Researcher: The target is a site-specific integrase from Alphaproteobacteria, possibly one domain of it: MTEEKTTPLRERMIEDMRIRGIGDKAQKGHIRAIKDFAAFLGRSPDTATPEELRAYQLHMTNAGVTPSSFNARIIALRFFFGS

The starting design is a 91-residue minibinder: SLSEEEVKEMIEEIRDDLKDSRIFLEMLKRNPNYKNKEIGITLAELPKENLLATRDEVKKADVDEDIKERYRSIVEQILEINREMIEILQQ

A model of the two together, with the target as the first chain:
């Protein structure tokens, strides 16, 4: 399986966010959100399905993630999947 | 019930969400070629229930009405952005 995601995902996300003008503080929050999602999946986030996103929403709710933190994590995923 | 301090913190956090949502919408308008449109639509739909729930929770708080209106207005702006993202992705 040859995926570009074998390169450091973190470095690519940082560069994409700099190109789009996202500040350093938001960048750190976005990177942490993607890392947490990848931990939930147990594999590369690039392979996620819509059903896994819905499962992740339920997982966050059951784990007590605040609604504000939930929304911020979803926004980070939008940027990740839009790159 | 939420305190005034808690609502003000929520306003600051949701203001950041609005800023990032606007940035993403502008990016999408310039290049609507999202790799997986079904993923994109899902990500635009997911926040709605939490946004509405927090708006209702703030509405019930014993705080100044103008503070409640600030929160409600930002929620409505994010919901509109999310609707617009879905429209773009469904084309």
């Amino acid at each position: 399986m040859t995926e570009e995601k074998t390169t450091p995902l973190r470095e690519r996300m940082i560069e994409d966010m700099r190109i789009r003008g996202i500040g350093d503080k938001a960048q750190k929050g976005h990177i942490r959100a993607i890392k947490d999602f990848a931990a939930f999946l147990g594999r590369s986030p690039d392979t996620a399905t819509p059903e896994e996103l819905r499962a992740y929403q339920l997982h966050m709710t059951n784990a007590g993630v605040t609604p504000s933190s939930f929304n911020a994590r979803i926004i980070a995923l939008r940027f990740f999947f839009g790159s | 019930s939420l305190s005034e301090e808690e609502v003000k913190e929520m306003i600051e956090e949701i203001r950041d969400d609005l800023k990032d949502s606007r940035i993403f919408l502008e990016m999408l308008k310039r290049n609507p070629n999202y790799k997986n449109k079904e993923i994109g639509i899902t990500l635009a739909e997911l926040p709605k229930e939490n946004l509405l729930a927090t708006r209702d929770e703030v509405k019930k708080a014993d705080v100044d009405e103008d503070i409640k209106e600030r929160y409600r207005s930002i929620v409505e702006q994010i919901l509109e952005i999310n609707r617009e993202m879905i429209e773009i992705l469904q084309q």

What does the site look like?

Modeller: It is mostly helical, with hydrophobic target residues such as Leu53, Ile74, Phe79 and Phe81 alongside polar Arg20, His30 and Arg78. The binder meets it with three helices and a loop. All structures and binding effects here are computed, not measured. Each mutant is compared with the reference, meaning the best design so far.

Researcher: Does L43F impair binding?

Modeller: Yes, predicted binding is severely impaired. Leu43, on binder helix 2, nestles among the target's Leu53, Ile74, Leu77, Arg78 and Phe81. The mutant cannot be placed reliably, suggesting that the ring is too bulky for this pocket.

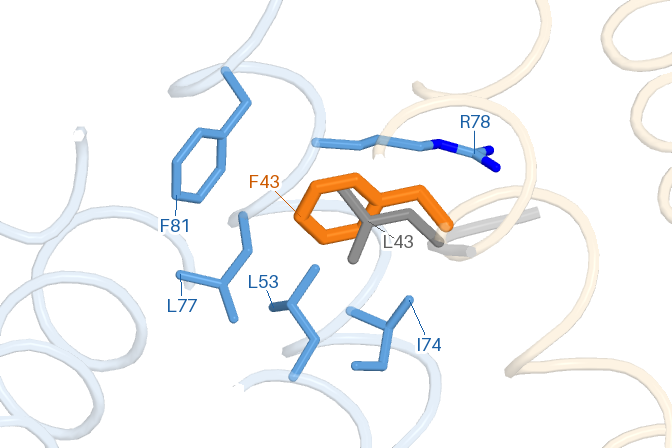
L43F with target Leu53, Ile74, Leu77, Arg78 and Phe81, showing the old side chain in gray, the new in orange and target residues in blue. Dashes in these pictures mark polar contacts in a single prediction; the text goes by what most predictions agree on, which may be fewer bonds.

Researcher: How should E38I/I39L be ranked?

Modeller: Below the reference in predicted binding. On binder helix 2, position 38 still touches target Pro50, while Leu39 keeps isoleucine's contacts with target Thr49, Pro50, Leu53 and Phe81 and adds Ala48. These contacts don't explain the decline.

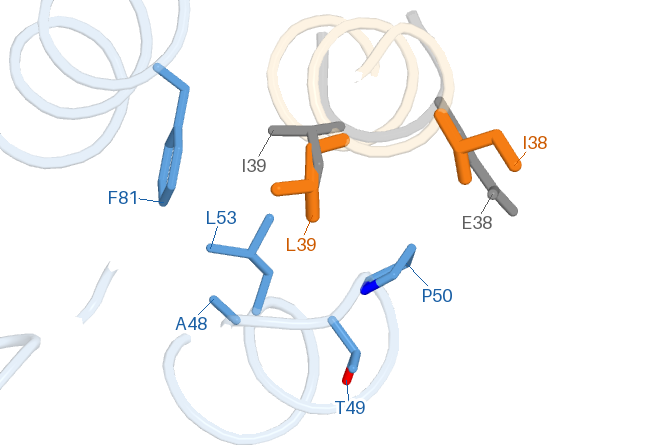
E38I/I39L with target Ala48, Thr49, Pro50, Leu53 and Phe81.

Researcher: Does E38I alone leave binding intact?

Modeller: Yes, predicted binding is essentially untouched, and the reference stays. Either side chain rests on target Pro50, and binder Glu45 gains a salt bridge to target Arg54. This implicates I39L in the previous loss, perhaps because isoleucine's shape fits better.

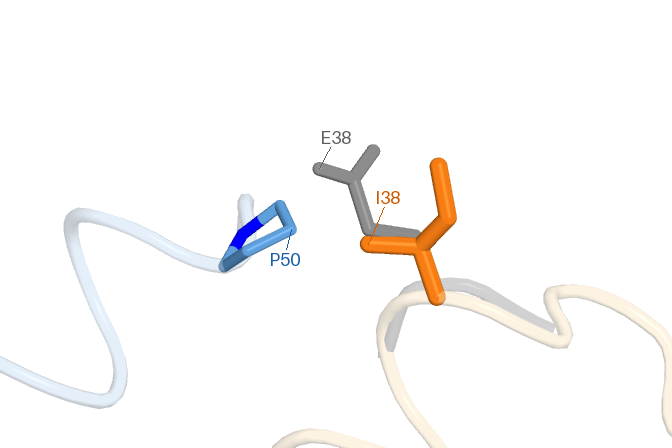
E38I with target Pro50.

Researcher: Suppose L43F/L51D were introduced. What would happen?

Modeller: Binding is expected to weaken greatly. Binder Leu43 normally fills its pocket and Leu51 touches target Asn71, but this mutant has no dependable bound structure. L43F is already damaging alone, so the aspartate's effect is unclear.

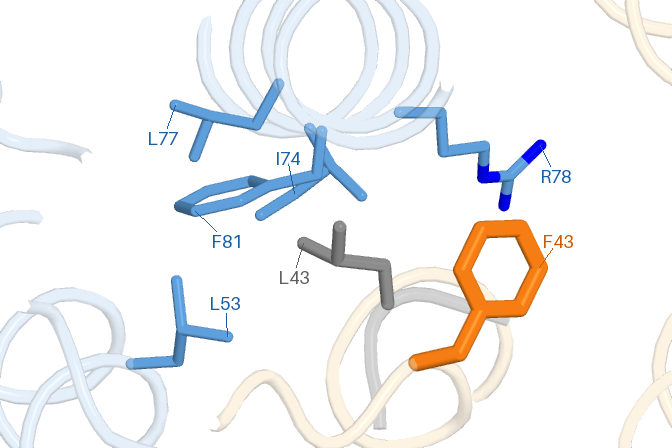
L43F, overlaid on the earlier design's pose, with target Leu53, Ile74, Leu77, Arg78 and Phe81.

Researcher: True or false: D20E binds less tightly than the reference.

Modeller: False; it is predicted to bind more tightly. Asp20, on binder helix 1, only grazes target His30, Ile75 and Phe79. Glutamate keeps the charge and hydrogen-bonds to His30, probably thanks to its extra methylene. This mutant becomes the reference.

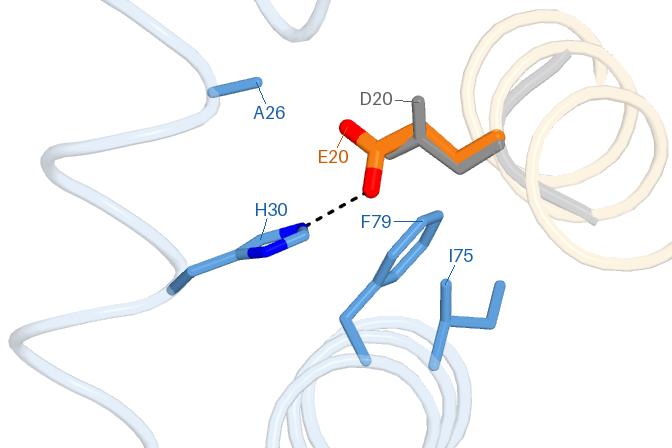
D20E with target Ala26, His30, Ile75 and Phe79.

Researcher: What is the impact of I23A/A44I?

Modeller: Computed binding strength decreases sharply. Shortening binder Ile23 nearly removes its contact with target Phe79. The larger Ile44 presses against target Arg78, which loses its hydrogen bond to binder Asn82. Lost hydrophobic packing or crowding of the arginine could be responsible.

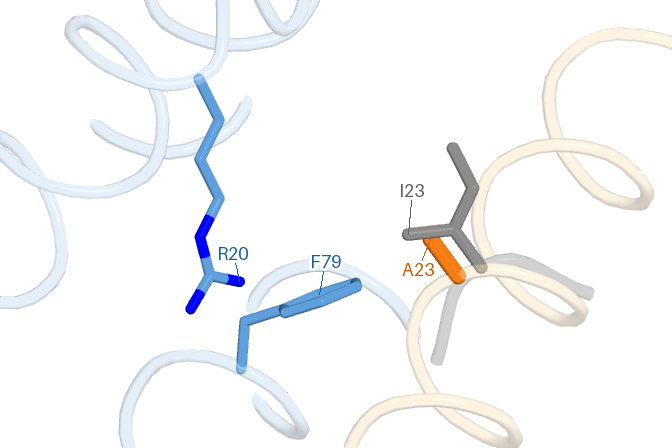
I23A with target Arg20 and Phe79.

Researcher: Does M27A/K35I impair binding?

Modeller: No, it improves predicted binding, and both replacements are kept. In the binder loop, Lys35 hardly reaches target Ser83, whereas Ile35 lies against target Phe81 and Gly82. Binder position 27 gives up target Phe79 but retains Arg20. The new hydrophobic loop contact plausibly helps, though neighbouring contacts also shift and neither replacement is isolated.

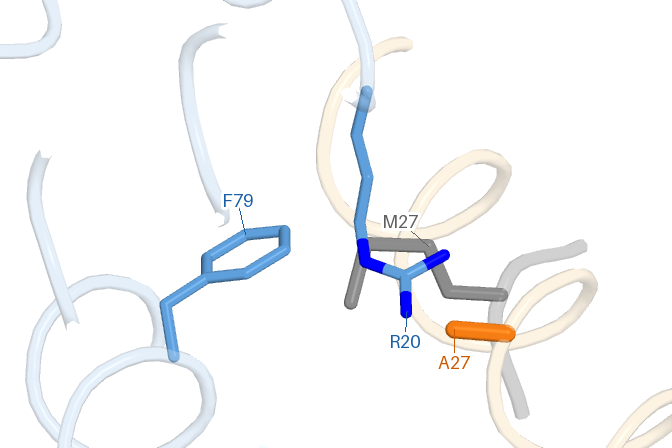
M27A with target Arg20 and Phe79.

Researcher: Where does E38L/L43R rank?

Modeller: Far below the reference in predicted binding, with no trustworthy placement on the target. Binder Glu38 touches only target Pro50 and tolerates isoleucine, so the likelier cause is a long, charged arginine in the largely hydrophobic pocket that binder Leu43 occupies.

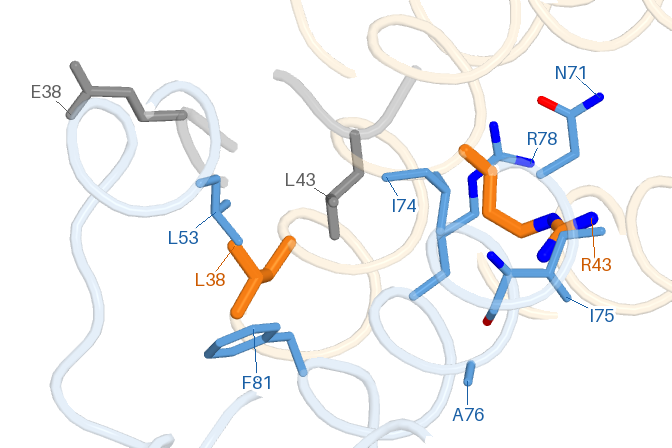
E38L/L43R, overlaid on the earlier design's pose, with target residues including Leu53, Ile74, Arg78 and Phe81.

Researcher: Does E20T leave binding intact?

Modeller: No, it impairs modelled binding. Binder Thr20 touches target Ile75 and Phe79 but lacks glutamate's hydrogen bond to target His30. Like aspartate, it seems too short.

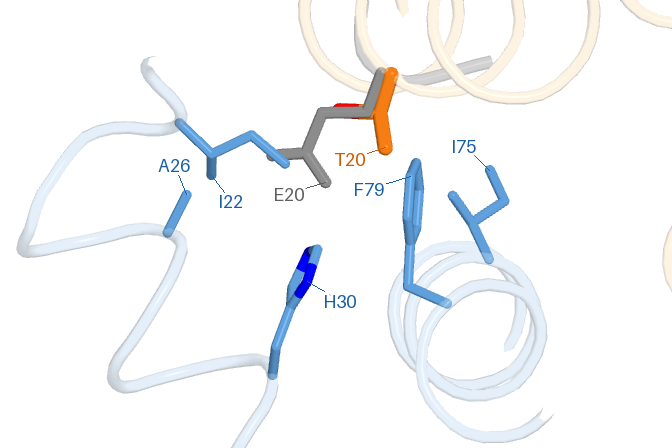
E20T with target Ile22, Ala26, His30, Ile75 and Phe79.

Researcher: Suppose R30E/L46A were introduced. What then?

Modeller: Binding is expected to improve, making this the new reference. Binder Arg30 has no lasting target contact, while Glu30 forms a salt bridge with target Arg20. On binder helix 2, Ala46 still touches target Gln57 and Ile74, but loses Leu53 and a backbone hydrogen bond to Gln57. Charge pairing is a plausible explanation, although the two contributions can't be separated.

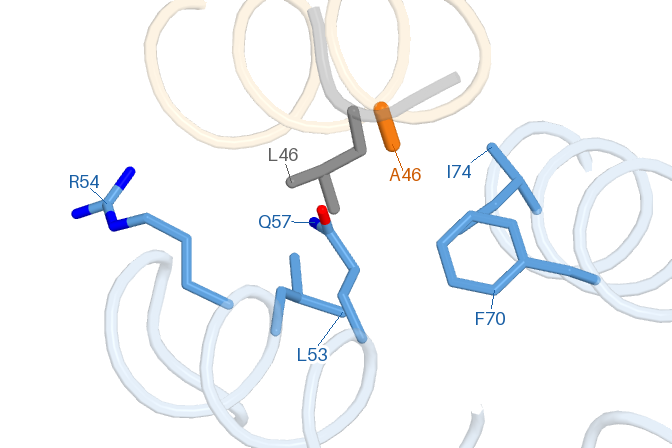
L46A with target Leu53, Arg54, Gln57, Phe70 and Ile74.

Researcher: True or false: F24Q/Y34F binds less tightly.

Modeller: True, according to the prediction. Binder Phe24 lies against target Arg78 and Phe79; glutamine hydrogen-bonds to Arg78 and the backbone of target Ile75, but leaves Phe79. Binder Phe34 preserves tyrosine's contacts with target Gly82 and Ser83, so lost aromatic packing at position 24 is the likelier cause.

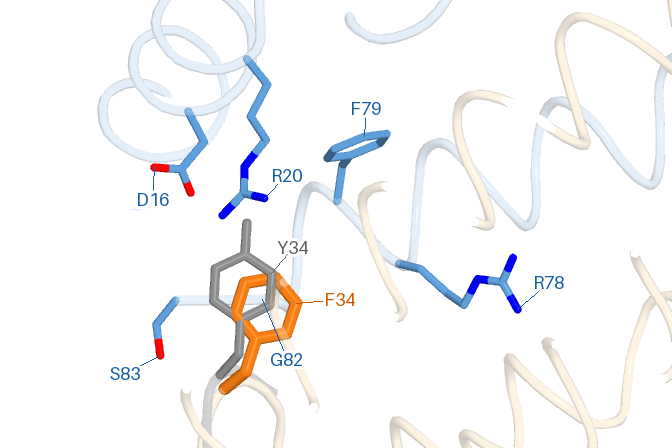
Y34F with target residues including Asp16, Arg20, Gly82 and Ser83.

Researcher: What is the impact of N82V/M85K?

Modeller: Predicted binding strength falls steeply. On binder helix 3, Val82 loses asparagine's hydrogen bond to target Arg78, and Lys85 puts a positive charge beside that arginine, where methionine was packed. Repulsion may contribute, as may the loss of helix 1's hydrogen bonds to target Ser68 and His30.

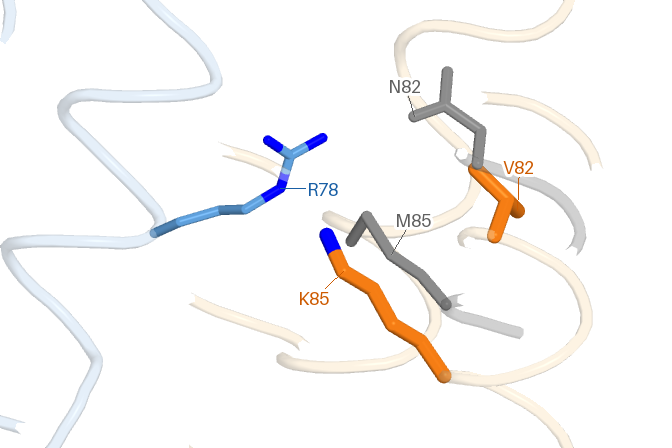
N82V/M85K with target Arg78.

Researcher: Does E13T/F24D impair binding?

Modeller: Yes, computed binding is impaired. Binder Thr13 loses glutamate's hydrogen bond to target Ser68. Binder Asp24 gains salt bridges to target Arg20 and Arg78, but both it and Ile23 lose contact with target Phe79. The new charge pairs apparently don't cover those losses.

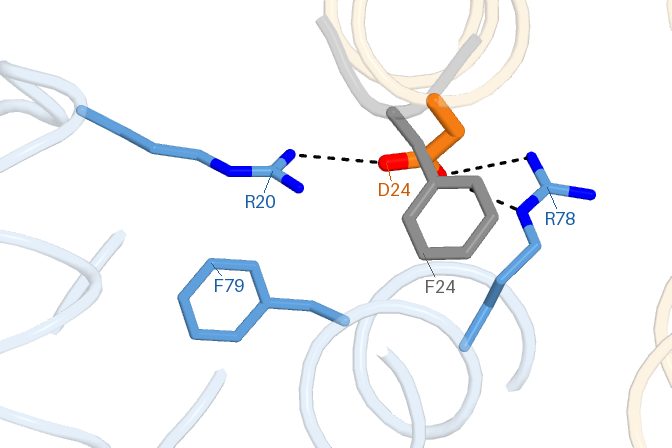
F24D with target Arg20, Arg78 and Phe79.

Researcher: How should I35E be ranked?

Modeller: Below the reference in modelled binding. Glutamate abandons isoleucine's packing against target Phe81 and Gly82, and binder Tyr34 loses its backbone hydrogen bond to target Ser83. A hydrophobic residue here appears to hold the loop in place.

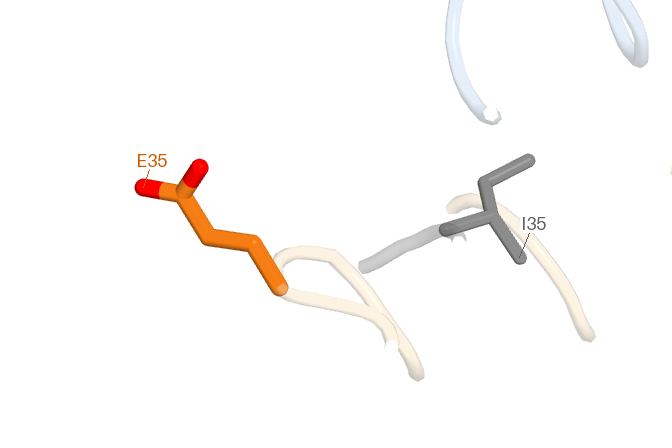
I35E, with the old binder overlaid on the new pose and no target residue close enough to draw.

Researcher: Does F24M/I35T leave binding intact?

Modeller: No, predicted binding is heavily impaired. Binder Met24 still touches target Arg78 and Phe79, but Thr35 loses its hold on the target, and binder Tyr34 again releases target Ser83. Methionine may also be an imperfect substitute for the ring; each replacement's share is unknown.

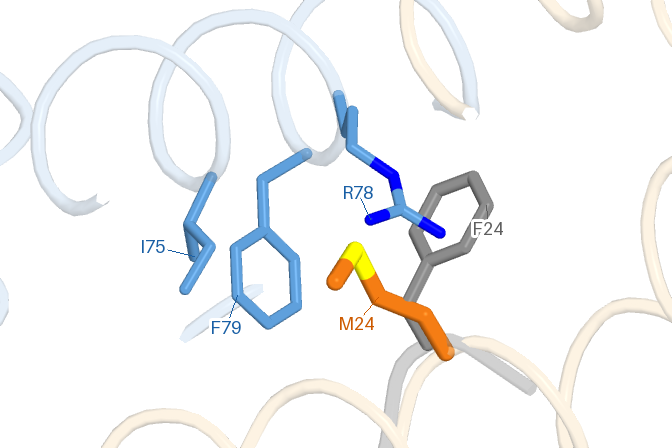
F24M with target Ile75, Arg78 and Phe79.

Researcher: What would happen with N50M?

Modeller: Little change in binding is expected, so the reference stays. Asparagine and methionine at this binder position both rest against target Pro67 and Phe70, and the added hydrophobicity brings no evident benefit.

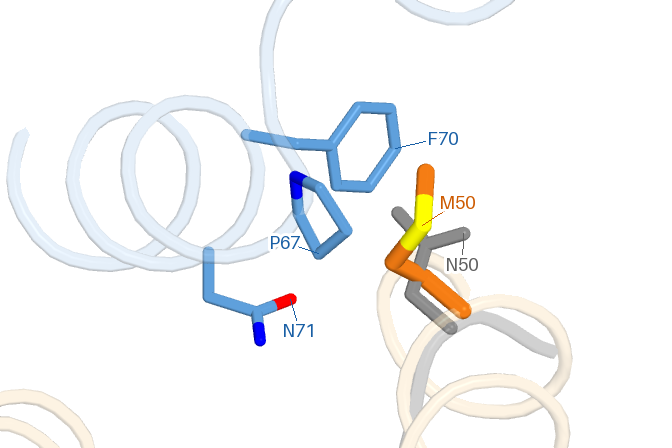
N50M with target Pro67, Phe70 and Asn71.

Researcher: True or false: N82M binds less tightly.

Modeller: False; predicted binding is roughly equal, and the replacement isn't kept. Binder position 82 loses its hydrogen bond to target Arg78, while binder Ser21 gains one. That makes Lys85 the stronger suspect in N82V/M85K, though valine could have its own cost in a helix.

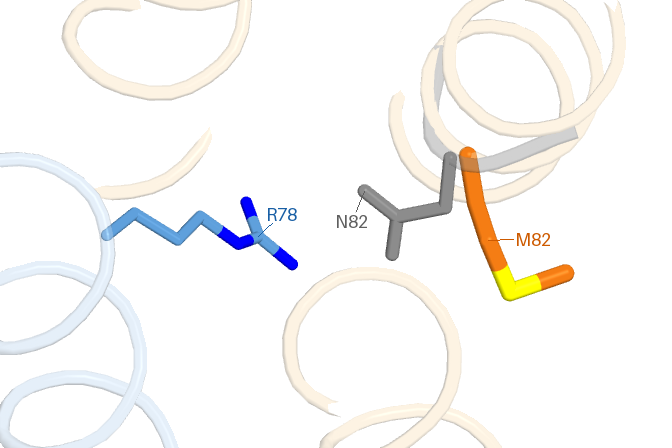
N82M with target Arg78.

Researcher: Which design is best overall?

Modeller: The one carrying D20E/M27A/R30E/K35I/A46 in place of the original residues, that last replacement being L46A. It has a confidently modelled interface and is predicted to bind far better than the start: SLSEEEVKEMIEEIRDDLKESRIFLEALKENPNYINKEIGITLAEAPKENLLATRDEVKKADVDEDIKERYRSIVEQILEINREMIEILQQ

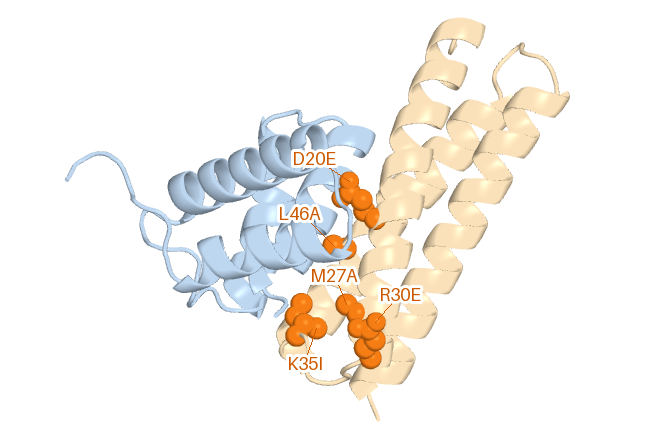
The final complex, with the target pale blue, the binder pale orange and side chains that differ from the start as orange spheres.

Researcher: What does this target want from a binder?

Modeller: The predictions favor well-fitted hydrophobic side chains: binder Leu43 in the pocket around target Leu53, Ile74 and Leu77, binder Ile35 and Ile39 against target Phe81, and probably binder Ile23 and Phe24 against target Phe79. They also favor binder Glu20, long enough to reach target His30. Binder Glu30 opposite target Arg20 and the alanines at 27 and 46 are supported only as parts of pairs. Binder positions 38, 50 and 82 tolerate some change.

They argue against bulky or charged residues at binder position 43, shorter ones at 20, polar ones at 35 and probably 24, and, more tentatively, a positive charge at 85 beside target Arg78.